# Shaping a nanobody against a Neobacillus SCP2 domain-containing protein

The surface to be covered on this Neobacillus SCP2 domain-containing protein comprises one side of a helix, neighboring strands and their loops. It mixes hydrophobic side chains with polar and charged ones. All structures and binding effects here are inferred by computation, not observed.

Target sequence: MIMIEILSKFVQALEHQAHVLPLIRKTDLQLHLEVNDQTAVLVFHNGEIFIKPDAVNQLTRFKISGTKDSFKLLLEGKEKLRKLERTGRLEVIAPLRTTLLLESIFYLTRPDDYLEKII

Starting nanobody: QVQLQESGGGLVQAGGSLRLSCTTSGFTFRYDLNSWFRQAPGEEREFVGAISSGSSYRDYADSVKGRFTISRDNAKNTFYLQMNSLKTEDTAVYYCAKWEYGYYGGSFYEYYYWGQGTQVTVSS

The predicted pose of the binder on its target:
């Protein structure tokens, strides 16, 4: 429940965040997430955001790996991606340009702040 | 609860066309893919293609690229498989499917929800 709930809150908040949409417009990016032993693929494609299962035996271009606690900090916008990487809490496999883009998207979204305003 | 229903299967001559439909209901998670699979006798079920909820992302198996097209009508909760230039090797039971990524019992899991299947037979 935790991982899919956090991802769903993140995607919901991102779809309503006008400040973040220019960052992901025209982005064609498949980000593989490995949370402990479990995987999912977060897809940014032509302004759409969705989640799909990981494809078996494919080479992964962009991947973030770590624990549930580290991903919670990232997806809730509470800590920056590069700091989580530098402190060894997340592993990031991506070019620097892609890592900076992802850091901006994750840090600016803050799904709990969005949901609290609605409630 | 979750339901998928295929229709549109049948017998068609090689080189012909056929359009399959899948009507969906009962889904609560909106950020997944809707997919088509097929299974020929004695074979494992194979991926045919998928479409995202917003229709901006489509993926196809190499064996059907350029011949098959997936589309959807969100107002009808229906997605389609348009099959053109059919070959005898396309003969199979076609299933619509919807992937769900969930968590229960302390573990993450993947489920595919499946329809009952519809037979497509391509004769020479």

Numbering is sequential along each chain, without an antibody scheme. Every substitution is in the nanobody, whose binding loops are CDR1, CDR2 and CDR3. Each candidate is made from, and compared with, the best design so far.

## Tyr31Phe/Leu33Asn/Glu110Tyr

Problem: The starting nanobody has no reliable placement, so its contacts are unknown. What do two CDR1 substitutions and a new CDR3 tyrosine do?

Solution: They are predicted to diminish binding. Placement remains uncertain, leaving no contacts to explain why.

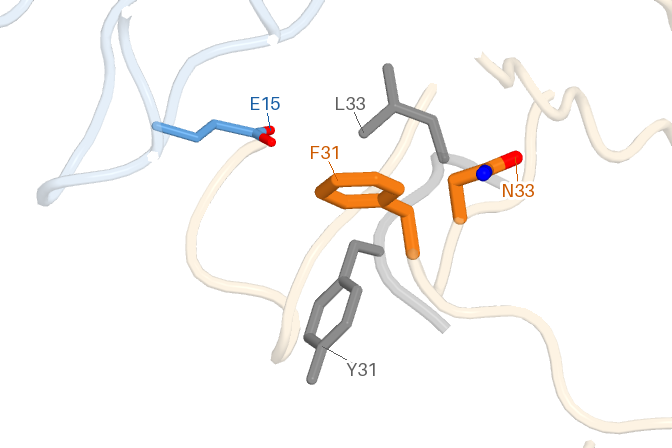
Tyr31Phe/Leu33Asn overlaid near target Glu15, with old side chains gray, new ones orange and the target blue. Dashes in these pictures mark polar contacts in a single prediction; the text follows the consensus of the predictions, so the two can differ.

## Tyr31Lys/Ser56Tyr/Tyr101Leu

Problem: What if CDR1 and CDR3 each lose a tyrosine while CDR2 gains one?

Solution: Predicted binding diminishes, and the nanobody finds no dependable orientation.

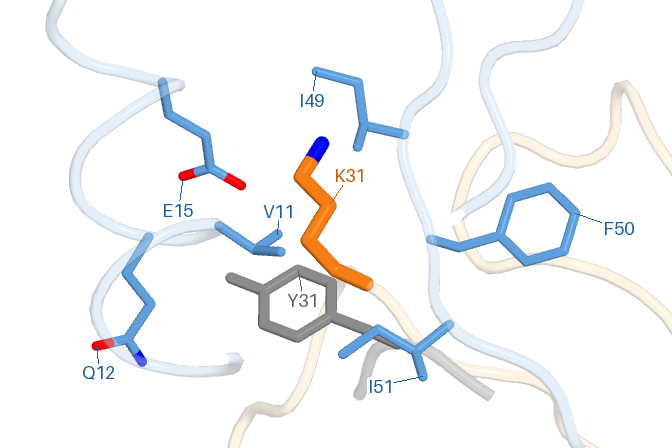
Tyr31Lys with target Val11, Gln12 and Glu15.

## Tyr31Gln/Trp99Val

Problem: How do smaller, nonaromatic side chains fare in CDR1 and CDR3?

Solution: This pair is expected to diminish binding. Lost aromatic surface may matter, but no trustworthy contacts confirm that.

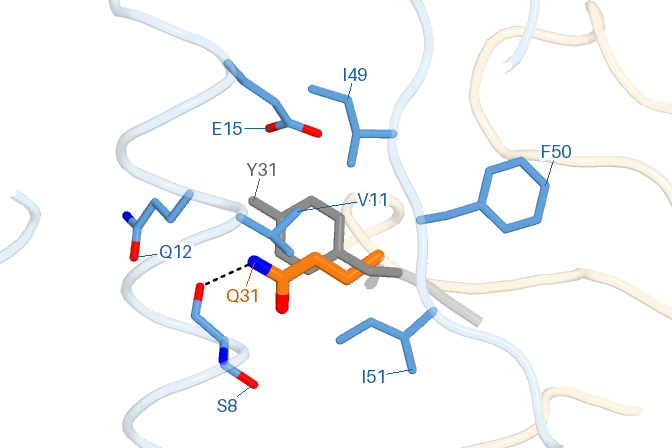
Tyr31Gln with target Gln12, Glu15 and Ile51.

## Tyr57Arg/Tyr103Gly/Phe108Trp

Problem: CDR2 gains a positive charge, while CDR3 loses one ring and enlarges another. What follows?

Solution: Binding is predicted to diminish, with the interface too uncertain to suggest a cause.

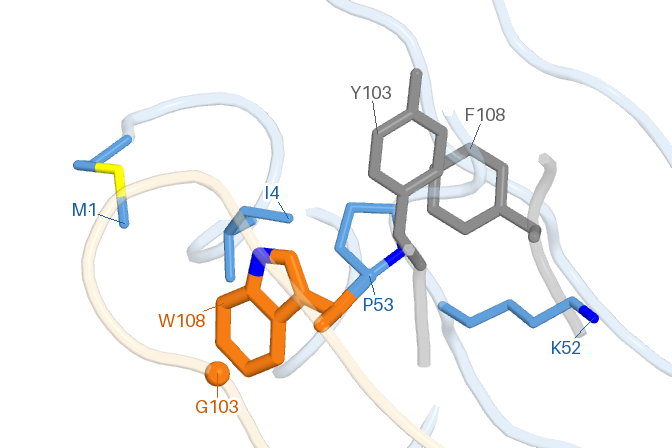
Tyr103Gly/Phe108Trp overlaid near target Met1, Ile4, Lys52 and Pro53.

## Tyr57His/Tyr101Ile/Tyr103Trp

Problem: What comes of replacing one tyrosine in CDR2 and two in CDR3?

Solution: Computed binding diminishes, again without a settled placement. The starting nanobody remains the best design so far.

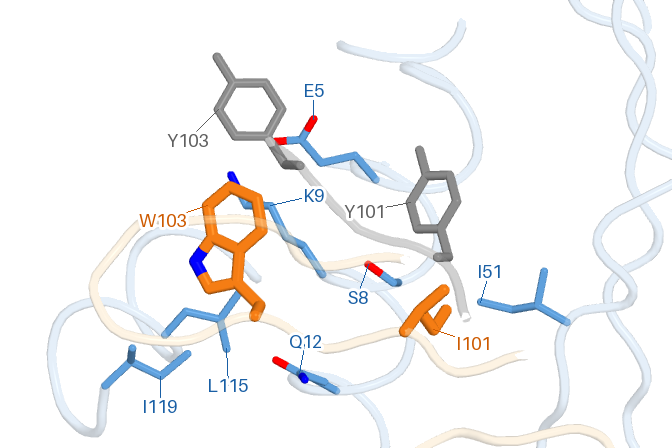
Tyr101Ile/Tyr103Trp overlaid near target Glu5, Lys9, Gln12 and Ile51.

## Arg30Lys/Asp32Thr

Problem: CDR1 exchanges one positive side chain for another and loses a negative one. How does binding respond?

Solution: The pair is predicted to boost binding and is carried forward. The nanobody now has a credible placement, with Lys30 forming a salt bridge to target Glu15 and Thr32 grazing target Ile51. Removing aspartate may ease repulsion from the target's acidic groups, though neither substitution is tested alone.

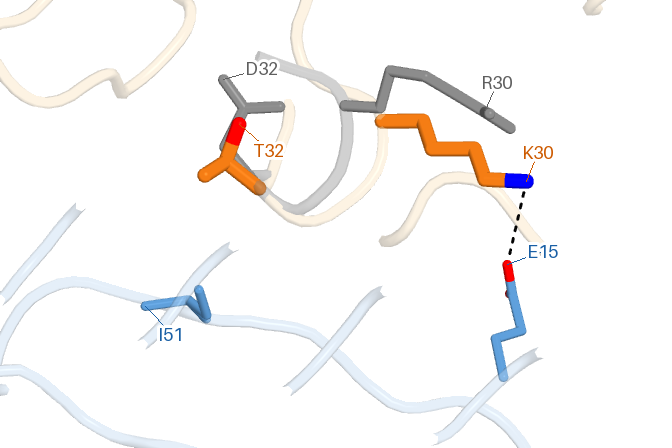
Arg30Lys/Asp32Thr with target Glu15 and Ile51.

## Lys30Ile/Ser55His/Tyr57His

Problem: Lys30 pairs with target Glu15. In CDR2, Ser55 brushes target Glu48, and Tyr57 rests against target Phe50 and Lys52. What does replacing all three do?

Solution: It is predicted to diminish binding sharply, and the placement becomes unreliable. Isoleucine cannot form the salt bridge, which plausibly contributes.

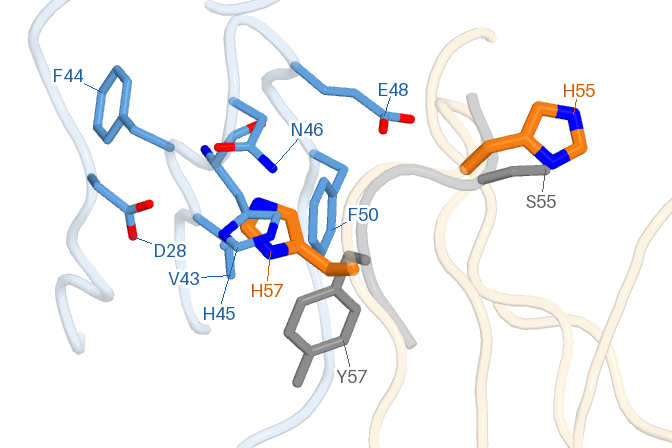
Ser55His/Tyr57His overlaid near target His45, Glu48 and Phe50.

## Ser55Arg/Glu110Asn

Problem: Ser55 lightly contacts target Glu48, as Glu110 does target Thr39 and Pro53. Does a more positive net charge matter?

Solution: Predicted binding is essentially unchanged, and the pair is set aside. Arg55 only skims target Glu48 and Asn110 has no lasting partner, suggesting that both are peripheral here.

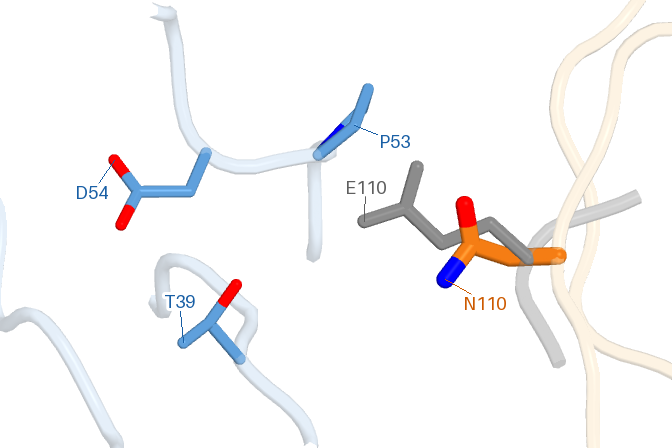
Glu110Asn with target Thr39, Pro53 and Asp54.

## Tyr31Arg/Tyr57Phe/Tyr103His

Problem: Tyr31 lies against target Val11, Gln12 and Glu15, hydrogen-bonding to Glu15 and, backbone to backbone, to target Ile51. Tyr57 contacts target Phe50 and Lys52, and Tyr103 meets target Met1. What happens when these tyrosines change?

Solution: The candidate is predicted to diminish binding and has no clear placement. Arginine may cover the helix less well than a flat ring.

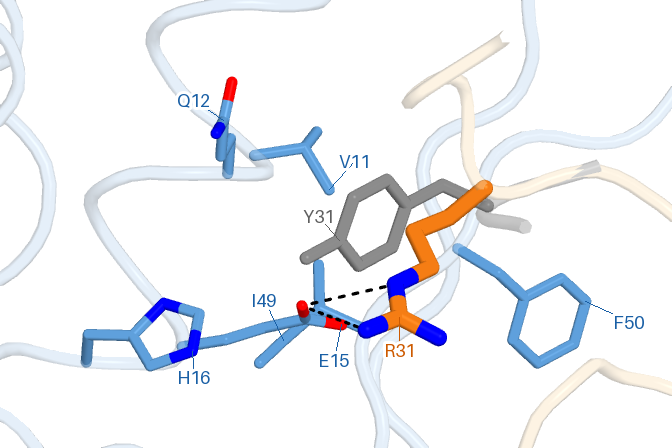
Tyr31Arg with target Val11, Gln12 and Glu15.

## Lys30Phe/Tyr31Trp/Tyr57Leu

Problem: Lys30 and Tyr31 both engage target Glu15, while Tyr57 covers target Phe50 and Lys52. How do more hydrophobic residues fare?

Solution: Modelled binding diminishes greatly, and no reliable interface remains. Losing the lysine charge and tyrosine hydroxyl could deprive target Glu15 of polar partners.

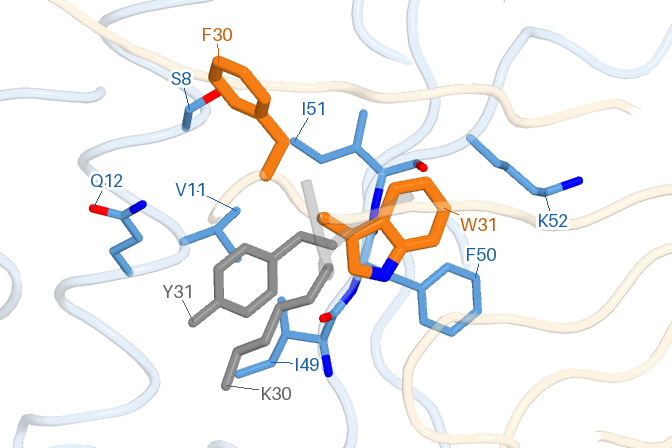
Lys30Phe/Tyr31Trp overlaid near target Val11, Gln12 and Ile51.

## Leu33His/Tyr57Asp/Trp99Tyr

Problem: Leu33 and Tyr57 sit against target Phe50 and Lys52, and Trp99 against target Ile51 and Pro53. What does greater polarity bring?

Solution: It is expected to diminish binding markedly, leaving the orientation unresolved. This largely nonpolar patch probably offers polar groups little in return for shedding water.

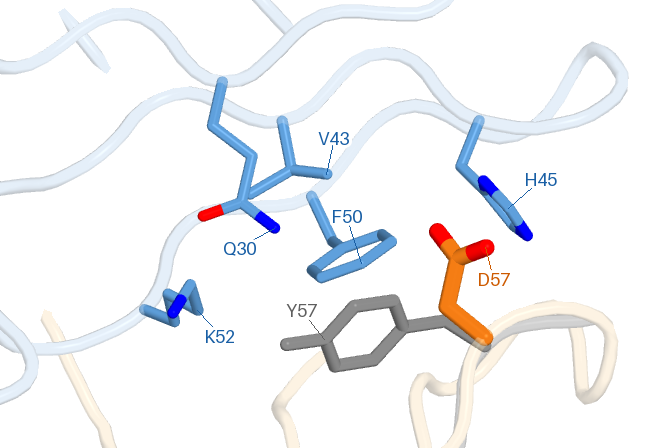
Tyr57Asp overlaid near target Val43, Phe50 and Lys52.

## Leu33Trp/Ser56Gly/Glu110Asn

Problem: Leu33 contacts target Phe50 and Lys52, Ser56 hydrogen-bonds to target His45 and Glu48, and Glu110 grazes target Thr39 and Pro53. What results from enlarging the first, trimming the second and neutralizing the third?

Solution: Together they are predicted to boost binding, giving a new best design so far. Trp33 spans target Phe50, Lys52 and Pro53, Gly56 has no persistent contact, and Asn110 brushes target Met1 and Ile4.

The nanobody shifts, gaining hydrogen bonds from its Ser55 backbone to target Glu48 and from Tyr57 to target Gln30. It loses Phe29's packing against target Ser8, Tyr31's backbone bond to target Ile51 and Ser52's bond to target Glu48. The broad indole ring may help outweigh these losses, but its effect is not isolated.

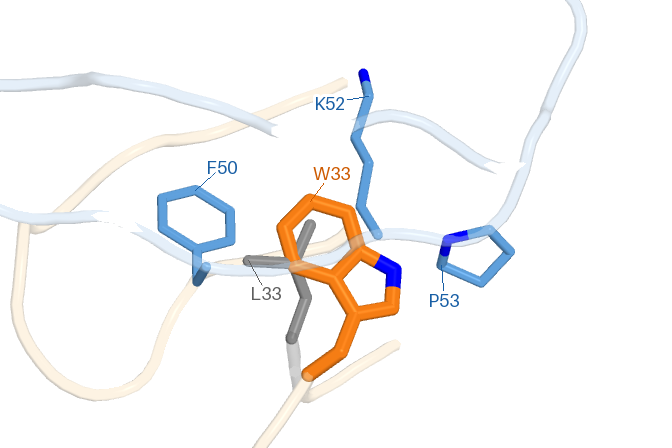
Leu33Trp with target Phe50, Lys52 and Pro53.

## Gly54Pro/Gly102Ala/Gly106Ala

Problem: Gly54 in CDR2 skims target Glu48. In CDR3, Gly102 just reaches target Ser8 and Gln12, and Gly106 target Ile119. What do less flexible residues do?

Solution: Predicted binding diminishes steeply. Pro54 and Ala102 lack stable contacts, and Ala106 grazes target Lys9. The nanobody moves, gaining contacts through Trp33, Gly105 and Phe108 but breaking the bonds from Lys30 and Tyr31 to target Glu15. The glycines may permit loop shapes that preserve those bonds.

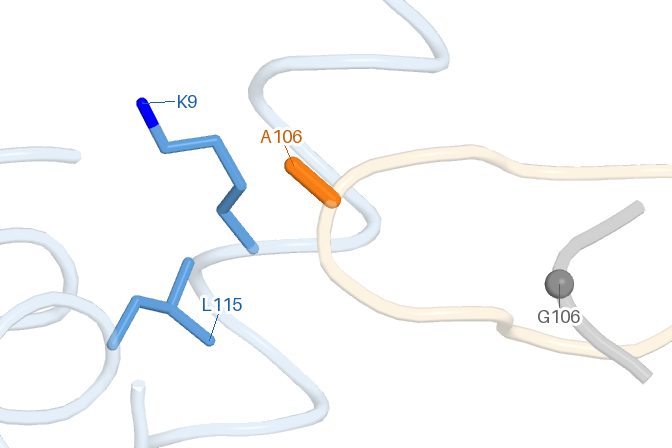
Gly106Ala overlaid near target Lys9 and Leu115.

## Tyr57Thr/Tyr103His/Gly106Ile

Problem: Tyr57 now hydrogen-bonds to target Gln30 and Lys52 and covers target Val43, His45 and Phe50. Tyr103 lies along target Glu5 and Lys9, bonding to target Glu5 and Gln12, while Gly106 brushes target Ile119. What if the tyrosines shrink and the glycine grows?

Solution: Binding is predicted to diminish greatly, with no dependable placement. The shorter side chains probably cannot combine packing and hydrogen bonding over the same reach.

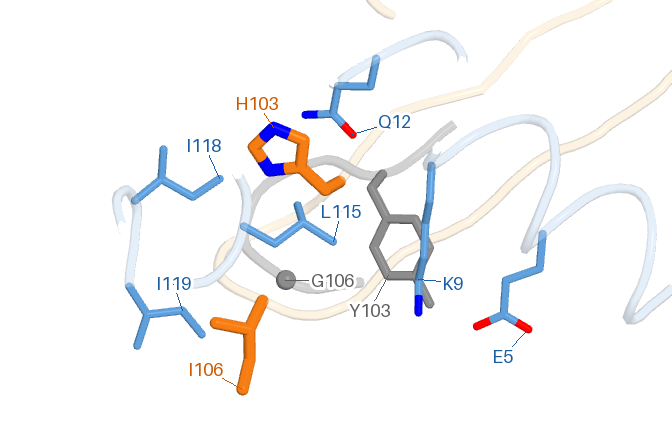
Tyr103His/Gly106Ile with target Glu5, Lys9, Gln12 and Ile119.

## Asp59His/Tyr103Thr/Asn110Trp

Problem: Asp59 in CDR2 forms a salt bridge with target Lys52. Tyr103 engages the target helix, and Asn110 skims target Met1 and Ile4. How does this combination fare?

Solution: Computed binding diminishes sharply, and the interface becomes uncertain. Removing both the acidic partner of target Lys52 and a ring on the helix is a plausible cause.

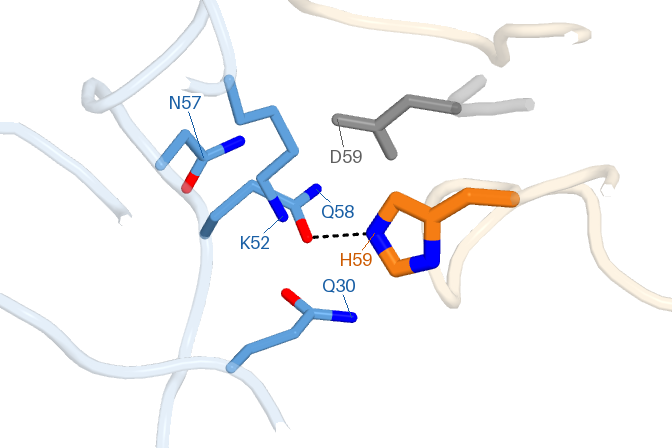
Asp59His with target Gln30, Lys52, Asn57 and Gln58.

## Ser52Thr/Ser55Arg/Ser107Glu

Problem: In CDR2, Ser52 touches target Phe50, while Ser55 rests on target Glu48 and bonds to it through the nanobody backbone. Ser107 in CDR3 has no regular partner. What do larger side chains do?

Solution: They are predicted to boost binding and are kept. Thr52 still meets target Phe50, Arg55 retains the serine's contacts and adds target Asn46, and Glu107 stays unengaged. Tyr31 gains contact with target Phe50 as Tyr57 loses it, while Trp33 adds packing against target Val43 and a hydrogen bond to the target Ile51 backbone.

A snugger fit over the strands may explain the gain. Ser55Arg also appears in an earlier neutral candidate, so it cannot be credited alone.

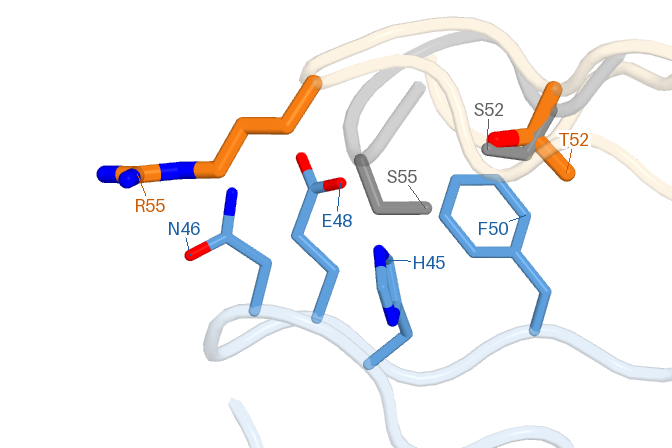
Ser52Thr/Ser55Arg with target His45, Asn46, Glu48 and Phe50.

## Arg30Lys/Asp32Thr/Leu33Trp/Ser52Thr/Ser55Arg/Ser56Gly/Ser107Glu/Glu110Asn

These accumulated substitutions give the best design overall. They are predicted to boost binding greatly over the start, with a confidently modelled interface.

Final nanobody: QVQLQESGGGLVQAGGSLRLSCTTSGFTFKYTWNSWFRQAPGEEREFVGAITSGRGYRDYADSVKGRFTISRDNAKNTFYLQMNSLKTEDTAVYYCAKWEYGYYGGEFYNYYYWGQGTQVTVSS

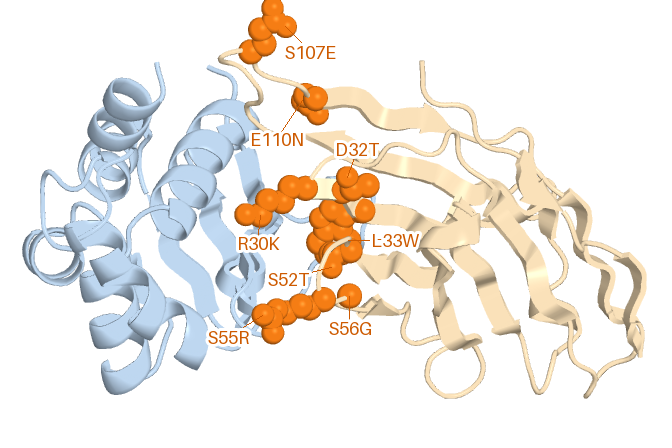
The final complex, with the target pale blue, the nanobody pale orange and substituted side chains as orange spheres.

## What this target wants from a binder

The predictions favor aromatic cover over target Phe50 through Pro53, supplied by nanobody Trp33, Trp99 and Tyr101, with Trp33 and Tyr101 also bonding to the target Ile51 backbone. Nanobody Tyr31, Tyr57 and Tyr103 combine packing with hydrogen bonds to target Glu15, Gln30 and Glu5, respectively, while nanobody Phe108 covers target Ile4 and Glu5.

They also favor complementary charges: positive at nanobody position 30 for target Glu15, and negative at 59 for target Lys52. Nanobody Thr52 and Arg55 extend the packing, and framework Phe37 and Phe47 meet target Ala55 and Val56.

The predictions argue against replacing the interface tyrosines, removing either salt bridge, putting small polar residues at nanobody position 33, or stiffening its Gly54, Gly102 and Gly106 together. Because every candidate combines substitutions, each position's role remains an inference.